# Mutating a minibinder against a Duncaniella DUF1573 protein

The target was a DUF1573 domain-containing protein from Duncaniella, possibly a single domain of it, and the binder was a 75-residue minibinder. All structures and binding effects described here were computed, and none has been checked by experiment.

Target sequence: STGLSELASDTLSETLPKVISNTNNIVDVDENIINLEKVQVGSSLHRDVLFSNIGNDTVFINKVVASCNCMELVFMEEYLKPNSDIKAILNYKADTIPESIEGTIHIFYKDFESPSVIQIKGLKIN

Starting binder: VVFYSENPSLEFMDILFPQFMEYNAEKIRELRRRLAAGDEDESPEDLLEEIEEILARMERFARMYEEFRRRHLQQ

In silico complex, binder last:
Amino acid sequence: STGLSELASDTLSETLPKVISNTNNIVDVDENIINLEKVQVGSSLHRDVLFSNIGNDTVFINKVVASCNCMELVFMEEYLKPNSDIKAILNYKADTIPESIEGTIHIFYKDFESPSVIQIKGLKIN
Amino acid sequence: VVFYSENPSLEFMDILFPQFMEYNAEKIRELRRRLAAGDEDESPEDLLEEIEEILARMERFARMYEEFRRRHLQQ
């Protein structure tokens, strides 16, 4: 089922922690790999990205760091209340070089060491 | 902090502004519906405070956007 049902295991036998996420476990990102597919050279596009606070405390967004100035991420609110979603808008500005798109965006939260990381993929075409 | 961009383009800001305003206006409409519903588990004072906070957010963003456009159109 969804993440809301993850607390209701269908077995009573808890296994050892075998999968450890290296991402932020308090804020869930709707898509942590965004495939822009094919993007016309010289164009721009925009994508909605949802961030969910799955913890019990309000989380404040501190800083956003992109791997190049070709991508930008802007949040619609300054914080995430517990068990709530907020929207951000990703902007990608393609240059005129028809090659693969590869990038990352790190989102840092106040008083948290682990950022959220979004990978951006795609292909610029003529 | 909320608005990361080292050099946002005017084109992006022009697209972003109406979306930002509509997103936050919808949040206010939802809060007003909850206020009108009168749920015993929700403080009217807290809901009104949240509405005022969102209105202030929208006003700050609008002022920043006007200043941004003014600076870019003067270049």
């Amino acid at each position: 089922s969804t993440g809301l049902s993850e607390l209701a295991s269908d077995t009573l036998s808890e296994t050892l922690p075998k999968v450890i996420s290296n991402t932020n476990n308090i804020v869930d990102v709707d898509e942590n790999i965004i495939n822009l597919e094919k993007v016309q050279v010289g164009s721009s596009l925009h994508r909605d990205v949802l961030f969910s606070n799955i913890g019990n405390d309000t989380v404040f967004i501190n800083k956003v760091v992109a791997s190049c100035n070709c991508m930008e991420l802007v949040f619609m609110e300054e914080y995430l209340k517990p068990n709530s979603d907020i929207k951000a808008i990703l902007n990608y500005k393609a240059d005129t070089i028809p090659e693969s798109i590869e990038g990352t965006i790190h989102i840092f939260y106040k008083d948290f060491e682990s950022p959220s990381v979004i990978q951006i993929k795609g292909l610029k075409i003529n | 902090v909320v608005f990361y961009s080292e050099n946002p383009s005017l084109e992006f800001m022009d697209i972003l502004f109406p979306q930002f305003m509509e997103y936050n206006a919808e949040k206010i409409r939802e809060l007003r519906r909850r206020l009108a519903a009168g749920d015993e588990d929700e403080s009217p004072e807290d809901l009104l405070e949240e509405i005022e906070e969102i209105l202030a957010r929208m006003e700050r963003f609008a002022r920043m956007y006007e200043e941004f456009r003014r600076r870019h159109l003067q270049q």

In the starting model, the binder's first helix lay across the target's strands. Binder F12, I15, L16, Q19 and F20 covered a patch that included target H46, V74, M76 and I89. Farther along, binder Y23, N24 and K27 made polar contacts at target M76 and E77. The second helix faced the target loop from E77 to K81 with charged side chains, and the N-terminal loop reached target V64, E72, V74 and E78.

Each design was made from, and compared with, the best so far, called the reference.

## 1. R57Y

Binder R57, in the second helix, lay against target E77 and formed a salt bridge with it. With tyrosine there, predicted binding was weaker. Y57 hydrogen-bonded to the backbone of target F75 and touched M76, E77 and E78, but these contacts apparently could not replace a positive charge beside an acidic loop.

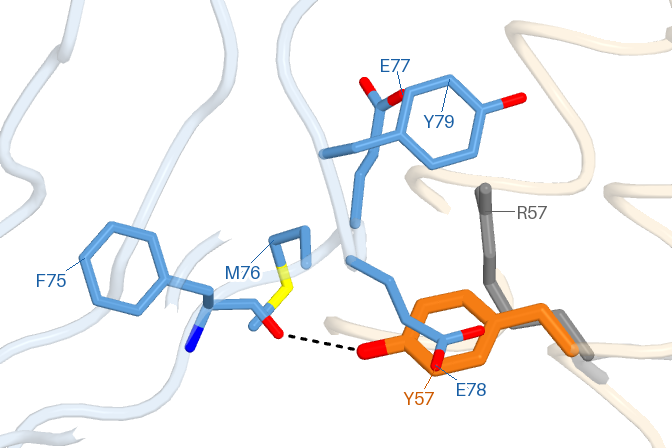
R57Y near target F75 to Y79, with the old side chain in gray, the new one in orange and target residues in blue. Dashes in these pictures mark polar contacts in a single prediction; the text follows the consensus of the predictions, so the two can differ.

## 2. N24Y

Binder N24, in the first helix, hydrogen-bonded to the backbone of target M76. The tyrosine variant was predicted to bind far more weakly and could not be placed reliably on the target. A short amide suits a close approach to a backbone, where a bulky ring may not fit.

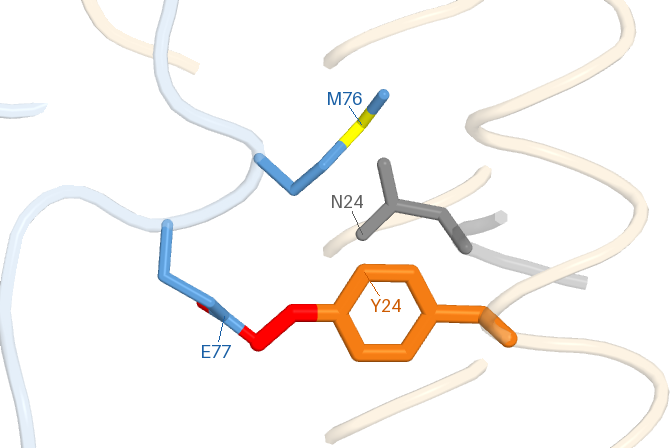
N24Y beside target M76 and E77.

## 3. S5E/F12L/E50D

Binder S5 touched target E72, F12 sat among target H46, E72, V74, I89 and N91, and E50 formed a salt bridge with target K81. Predicted binding was much weaker, with no trustworthy binding mode. Added acid near E72, a smaller side chain at 12 and a shorter reach toward K81 could each have contributed.

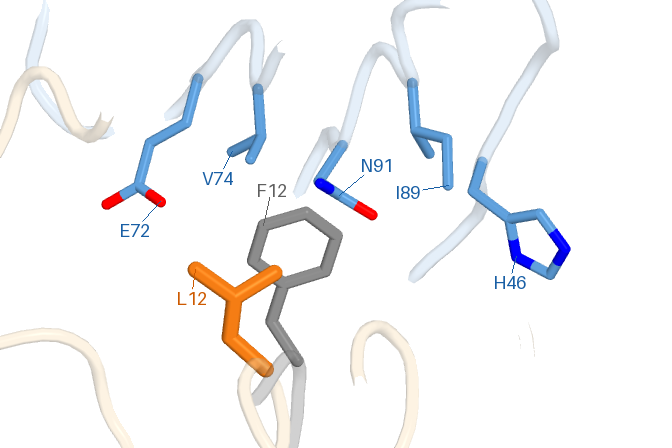
F12L among target H46, E72, V74, I89 and N91.

## 4. R57W

This mutation replaced the arginine paired with target E77 by tryptophan. It was predicted to be very harmful, and the model found no dependable pose. Like tyrosine, tryptophan lacks arginine's charge, and its larger rigid ring may be harder still to accommodate.

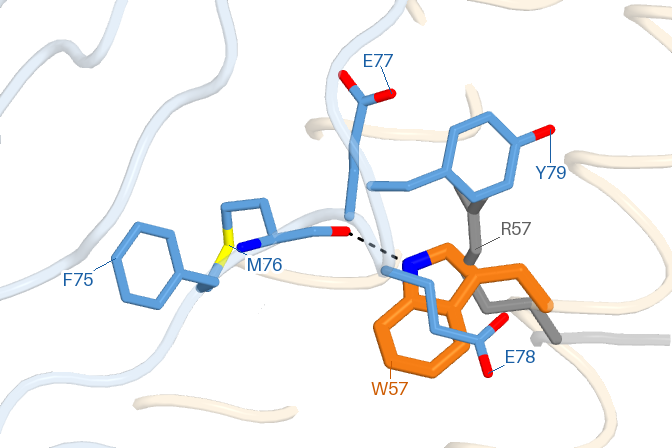
R57W beside target F75 to Y79.

## 5. Y4F/I15P/M64Q

Binder Y4 rested on target V64 and I15 on target H46, while the binder's own M64 had no consistent target contact. The design was predicted to bind more weakly. F4 moved to target V74, and binder F3 and S5 gained hydrogen bonds to target F75 and E72. However, neither P15 nor Q64 engaged the target, and F12 lost target H46, V74 and I89. Proline may have distorted the first helix, though its effect was not isolated.

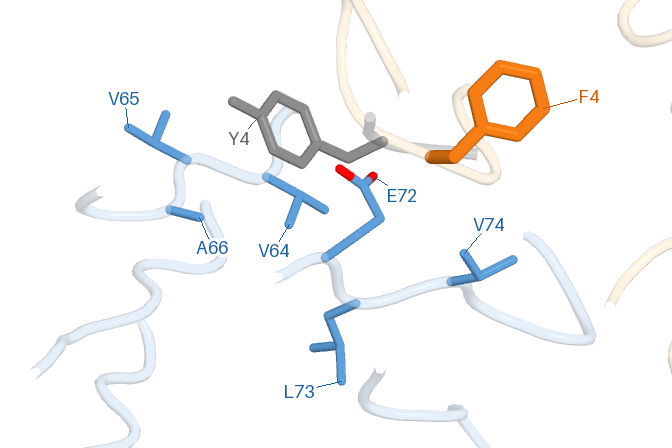
Y4F near target V64, A66, E72 and V74.

## 6. F3V/F12A/R57L

Binder F3 contacted target V74, F12 covered the strand patch, and R57 paired with target E77. Predicted binding was far weaker, and the binder's placement was uncertain. Two aromatic rings and a positive charge went at once, so the loss could not be assigned to any one of them.

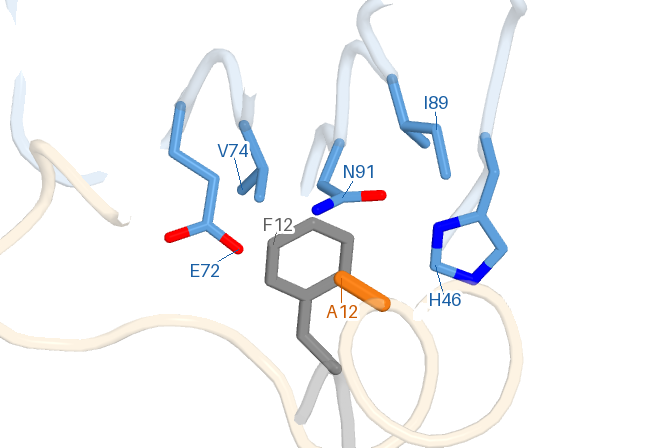
F12A among target H46, E72, V74, I89 and N91.

## 7. Y4F

Here the only change was removal of the hydroxyl from binder Y4, which lay against target V64. This was predicted to be strongly harmful. F4 made no lasting contact, binder N24 and E53 lost their hydrogen bonds to target M76 and Y79, and R57 no longer nestled against target E77. The contacts did not explain why so small a change reached so far, or why it fared worse alone than in design 5.

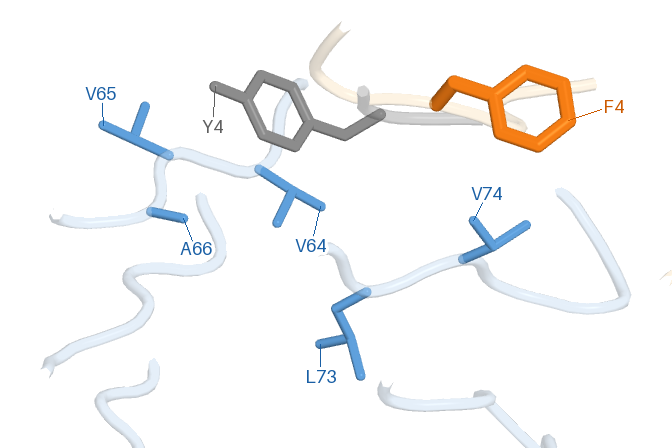
Y4F near target V64, V65, A66, L73 and V74.

## 8. Q19L

Binder Q19 leaned on target I89. Leucine was predicted to be harmless, with no real gain. L19 only grazed target M76 and I89, the binder shifted, and F12 lost target H46. Extra hydrophobicity seemed to offer little here.

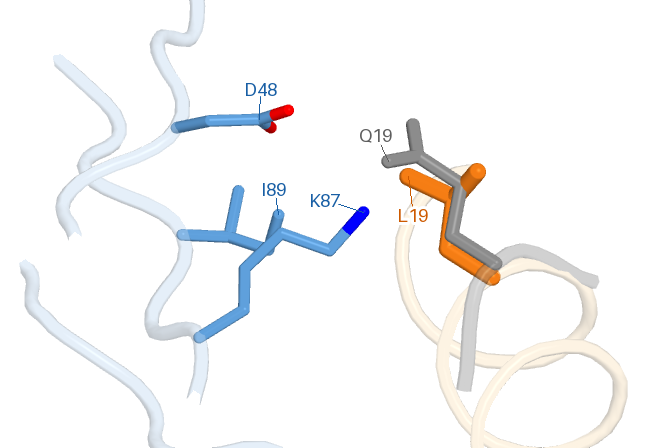
Q19L near target D48, K87 and I89.

## 9. R60I

Binder R60, in the second helix, formed a salt bridge with target E78. The isoleucine variant was predicted to bind much more weakly. I60 did not engage the target, and as the binder moved, F12, N24 and E53 lost their contacts with target H46, M76 and Y79, respectively. The long, charged arginine probably helped hold the whole binder in position.

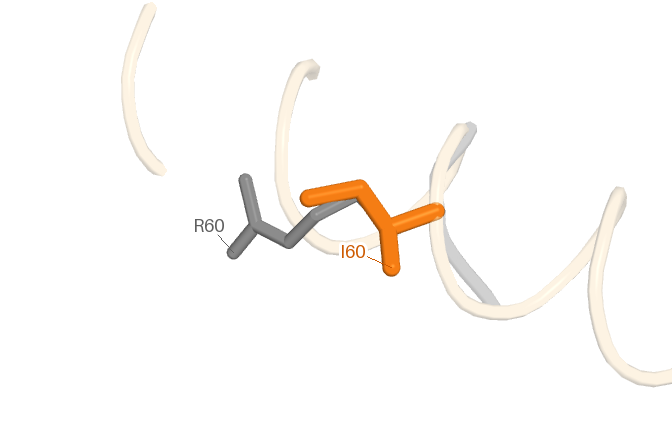
R60I, with the old binder overlaid on the new pose and no target residue near enough to draw.

## 10. S9G

Binder S9, in the loop before the first helix, only brushed target E72. With glycine, predicted binding was far weaker. G9 kept that faint contact, but F12 lost target H46. Direct contacts explained little; glycine may have loosened the backbone that positions F12.

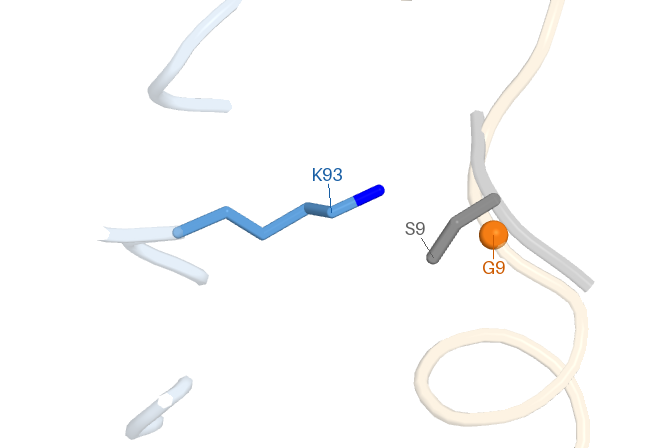
S9G near target K93.

## 11. I15F

Binder I15, about one turn from F12, touched target H46. Phenylalanine was predicted to bind more tightly, and this design became the reference. F15 kept H46 and also reached target I89. The larger, flat side chain probably covered more of the strand surface beside F12.

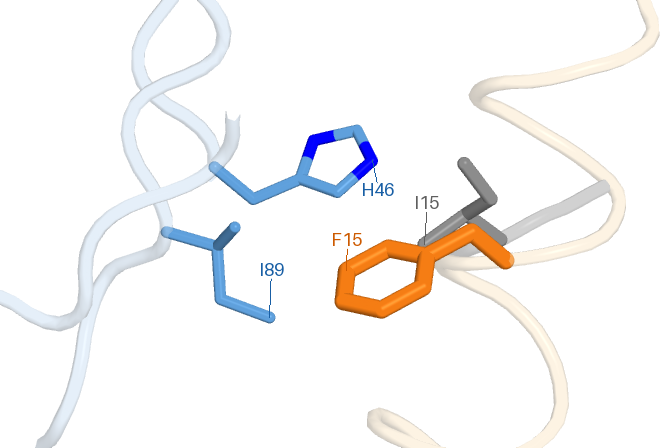
I15F with target H46 and I89.

## 12. V1M/F3W/N7S

In the N-terminal loop, binder V1 and N7 lightly touched target E78 and K93, respectively, and F3 lay on target V74. Together the mutations were predicted to be harmful. The M1 backbone hydrogen-bonded to target E78 and W3 stayed on V74, while S7 had no regular partner. Losing the asparagine may have mattered, but it was not tested alone.

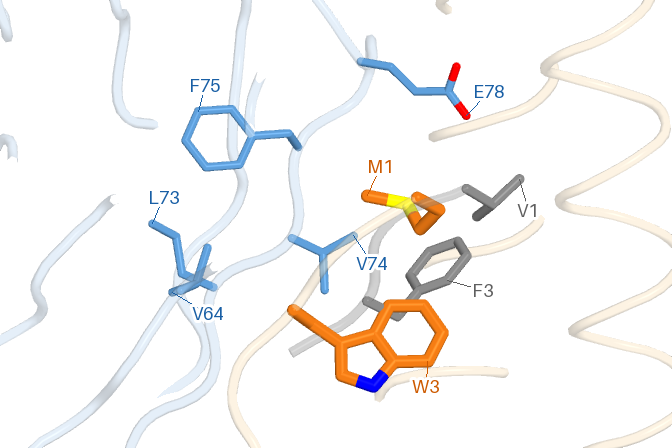
F3W and V1M near target V64, V74, F75 and E78.

## 13. F3W

This design enlarged only the ring that contacted target V74. Predicted binding was weaker. W3 moved to target F75 and E78 and formed a backbone-to-backbone hydrogen bond with F75. Binder Y4 left target K63 and V64 for V74, and R57 lost a salt bridge that it made with target E78 in the reference. The rearrangement apparently cost more than it gained.

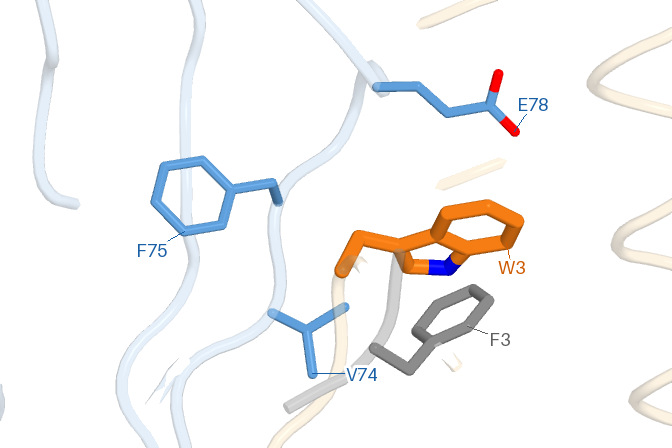
F3W near target V74, F75 and E78, with the old binder overlaid on the new pose.

## 14. V1M/F3W/P8M

Binder V1 and P8 made only glancing contact with target E78 and E72, respectively, while F3 rested on target V74. Predicted binding was stronger, and all three mutations entered the reference. M1 settled against E78, M8 against E72, and binder N7 against target N69. W3 touched the target only lightly, and Y4 lost target K63 and V64.

Methionine's flexible chain can lie along a glutamate's nonpolar stem, which may have helped. Compared with design 12, this one both kept N7 and added M8, so no single mutation could be credited.

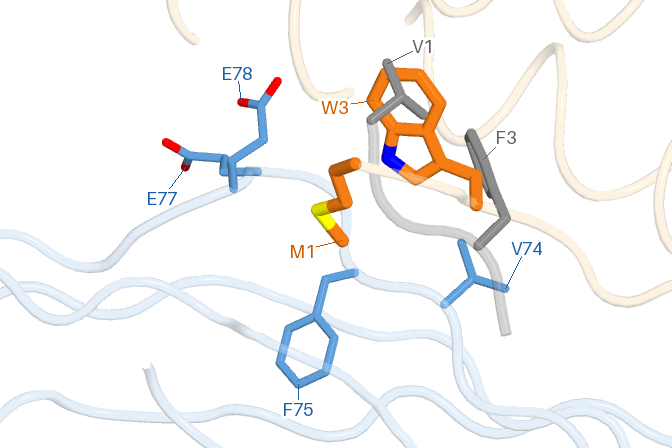
V1M and F3W near target V74, F75, E77 and E78.

## 15. S5T

In the reference, binder S5 just skimmed target E72. Threonine left predicted binding about the same, and the mutation was not kept. T5 made the same faint contact, so its extra methyl group seemed to find little to do.

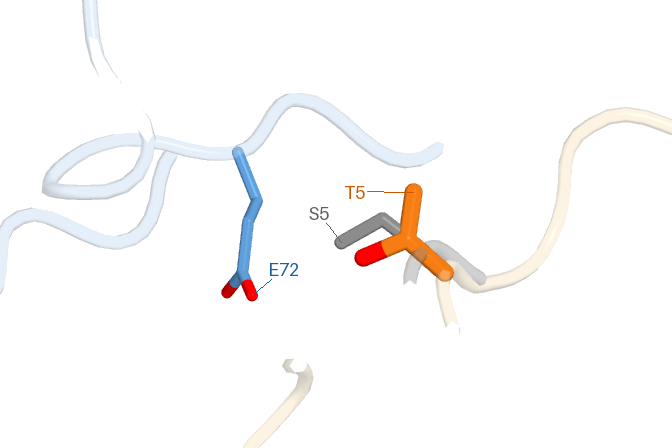
S5T beside target E72.

## 16. L16I/F20I/N24E

Binder L16 contacted target V74 and I89, F20 lay on target M76, and N24 hydrogen-bonded to the M76 backbone. The design was predicted to bind far more weakly. I16 lost V74, I20 stayed on M76, and E24 brought a negative charge close to target E77. Binder E11 and Q19 gained hydrogen bonds to target H46 and K87, but M1 and N7 lost contacts. Charge repulsion and poorer packing were both plausible causes.

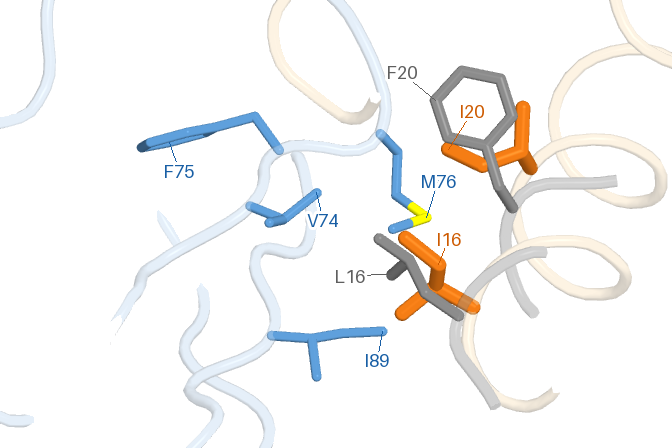
L16I and F20I against target V74, F75, M76 and I89.

## 17. M64Q

Binder M64, in the second helix, had no persistent contact with the target. Glutamine, previously part of design 5, was predicted to be helpful on its own and joined the reference. Q64 did not engage the target either, but binder W3 gained a hydrogen bond to the target F75 backbone and closer contact with E78. The benefit was probably indirect, perhaps through how the N-terminal loop settled.

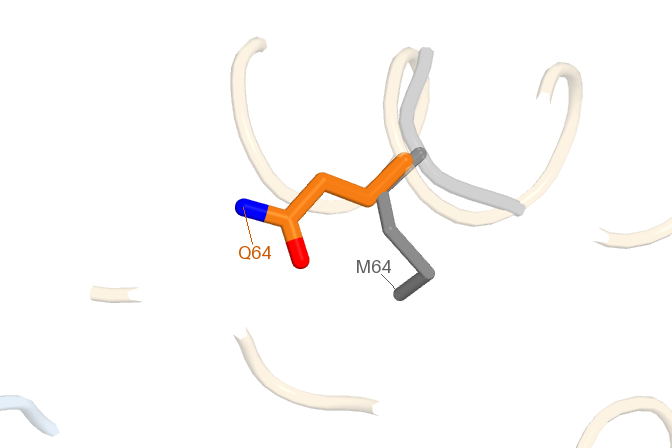
M64Q, with no target residue near enough to draw.

## 18. Y23V

Binder Y23 touched target M76, E77 and K87, hydrogen-bonding to E77 and the K87 backbone. With valine, predicted binding was weaker. V23 reached only M76, and binder N7 lost a backbone hydrogen bond to target K93. Binder K27 gained contacts with target E77 and D85, but these apparently did not replace tyrosine's combination of a broad ring and a polar tip.

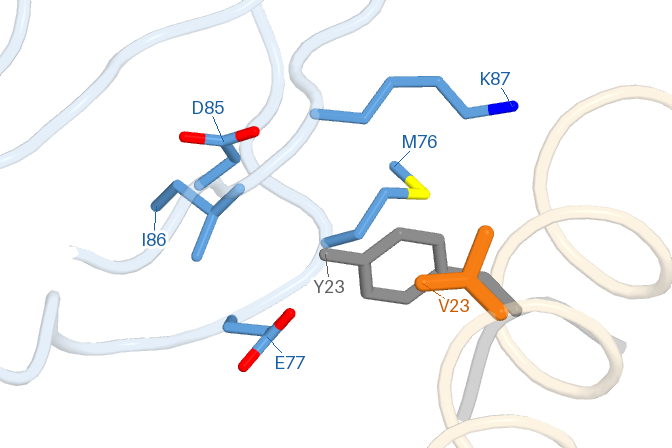
Y23V near target M76, E77, D85, I86 and K87.

## 19. Q19E

Binder Q19 still rested on target I89. Glutamate made no appreciable difference to predicted binding and was not kept. E19 retained I89 and formed a salt bridge with target K87, while N7 lost its hydrogen bond to target K93. An exposed charge pair may gain little over contact with water, and as with leucine, this position seemed tolerant.

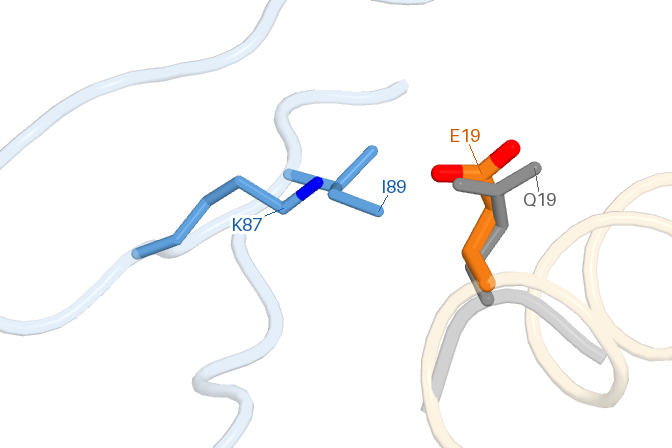
Q19E with target K87 and I89.

## Final design and what the target favors

The best overall was design 17, carrying V1M/F3W/P8M/I15F/M64Q. It was predicted to bind far more tightly than the starting binder, with a confidently modeled interface.

Final binder: MVWYSENMSLEFMDFLFPQFMEYNAEKIRELRRRLAAGDEDESPEDLLEEIEEILARMERFARQYEEFRRRHLQQ

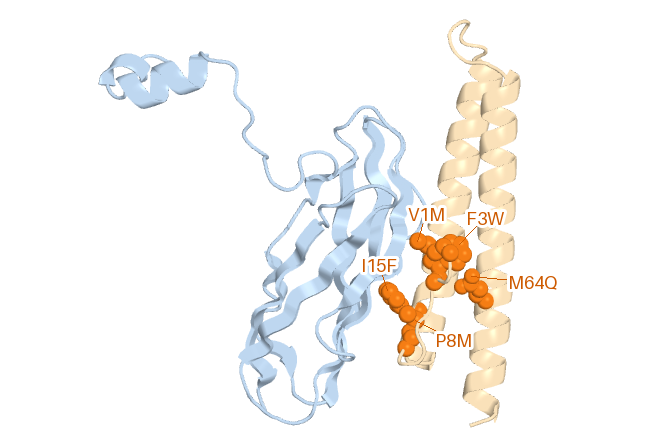
The final complex, with the target in pale blue, the binder in pale orange and side chains that differ from the start as orange spheres.

The predictions favored large hydrophobic side chains over the target's strands. Binder F12, F15, L16 and F20 covered target H46, V74, M76 and I89. Phenylalanine beat isoleucine at 15, while the evidence for keeping the other three came from combined mutations. Y23 supplied both packing and hydrogen bonds between target E77 and K87, and position 24 favored a small, neutral amide facing the M76 backbone.

At the target's acidic E77 and E78, the models favored arginines at binder 57 and 60. Binder K27, E50 and E53 added polar contacts with target E77, K81 and Y79, though their individual worth was not tested. In the N-terminal loop, M1, W3 and M8 were favored as a set with N7 retained, although W3 alone was predicted to be harmful. Q64 was preferred without any steady target contact, and binder position 19 and a serine-to-threonine swap at 5 allowed some freedom.

The predictions argued against replacing either arginine with an aromatic or aliphatic residue, putting a bulky ring at 24, shrinking Y23, or introducing Y4F or S9G. Designs with an acid at 24 or proline at 15 also fared poorly, though only tested alongside other mutations.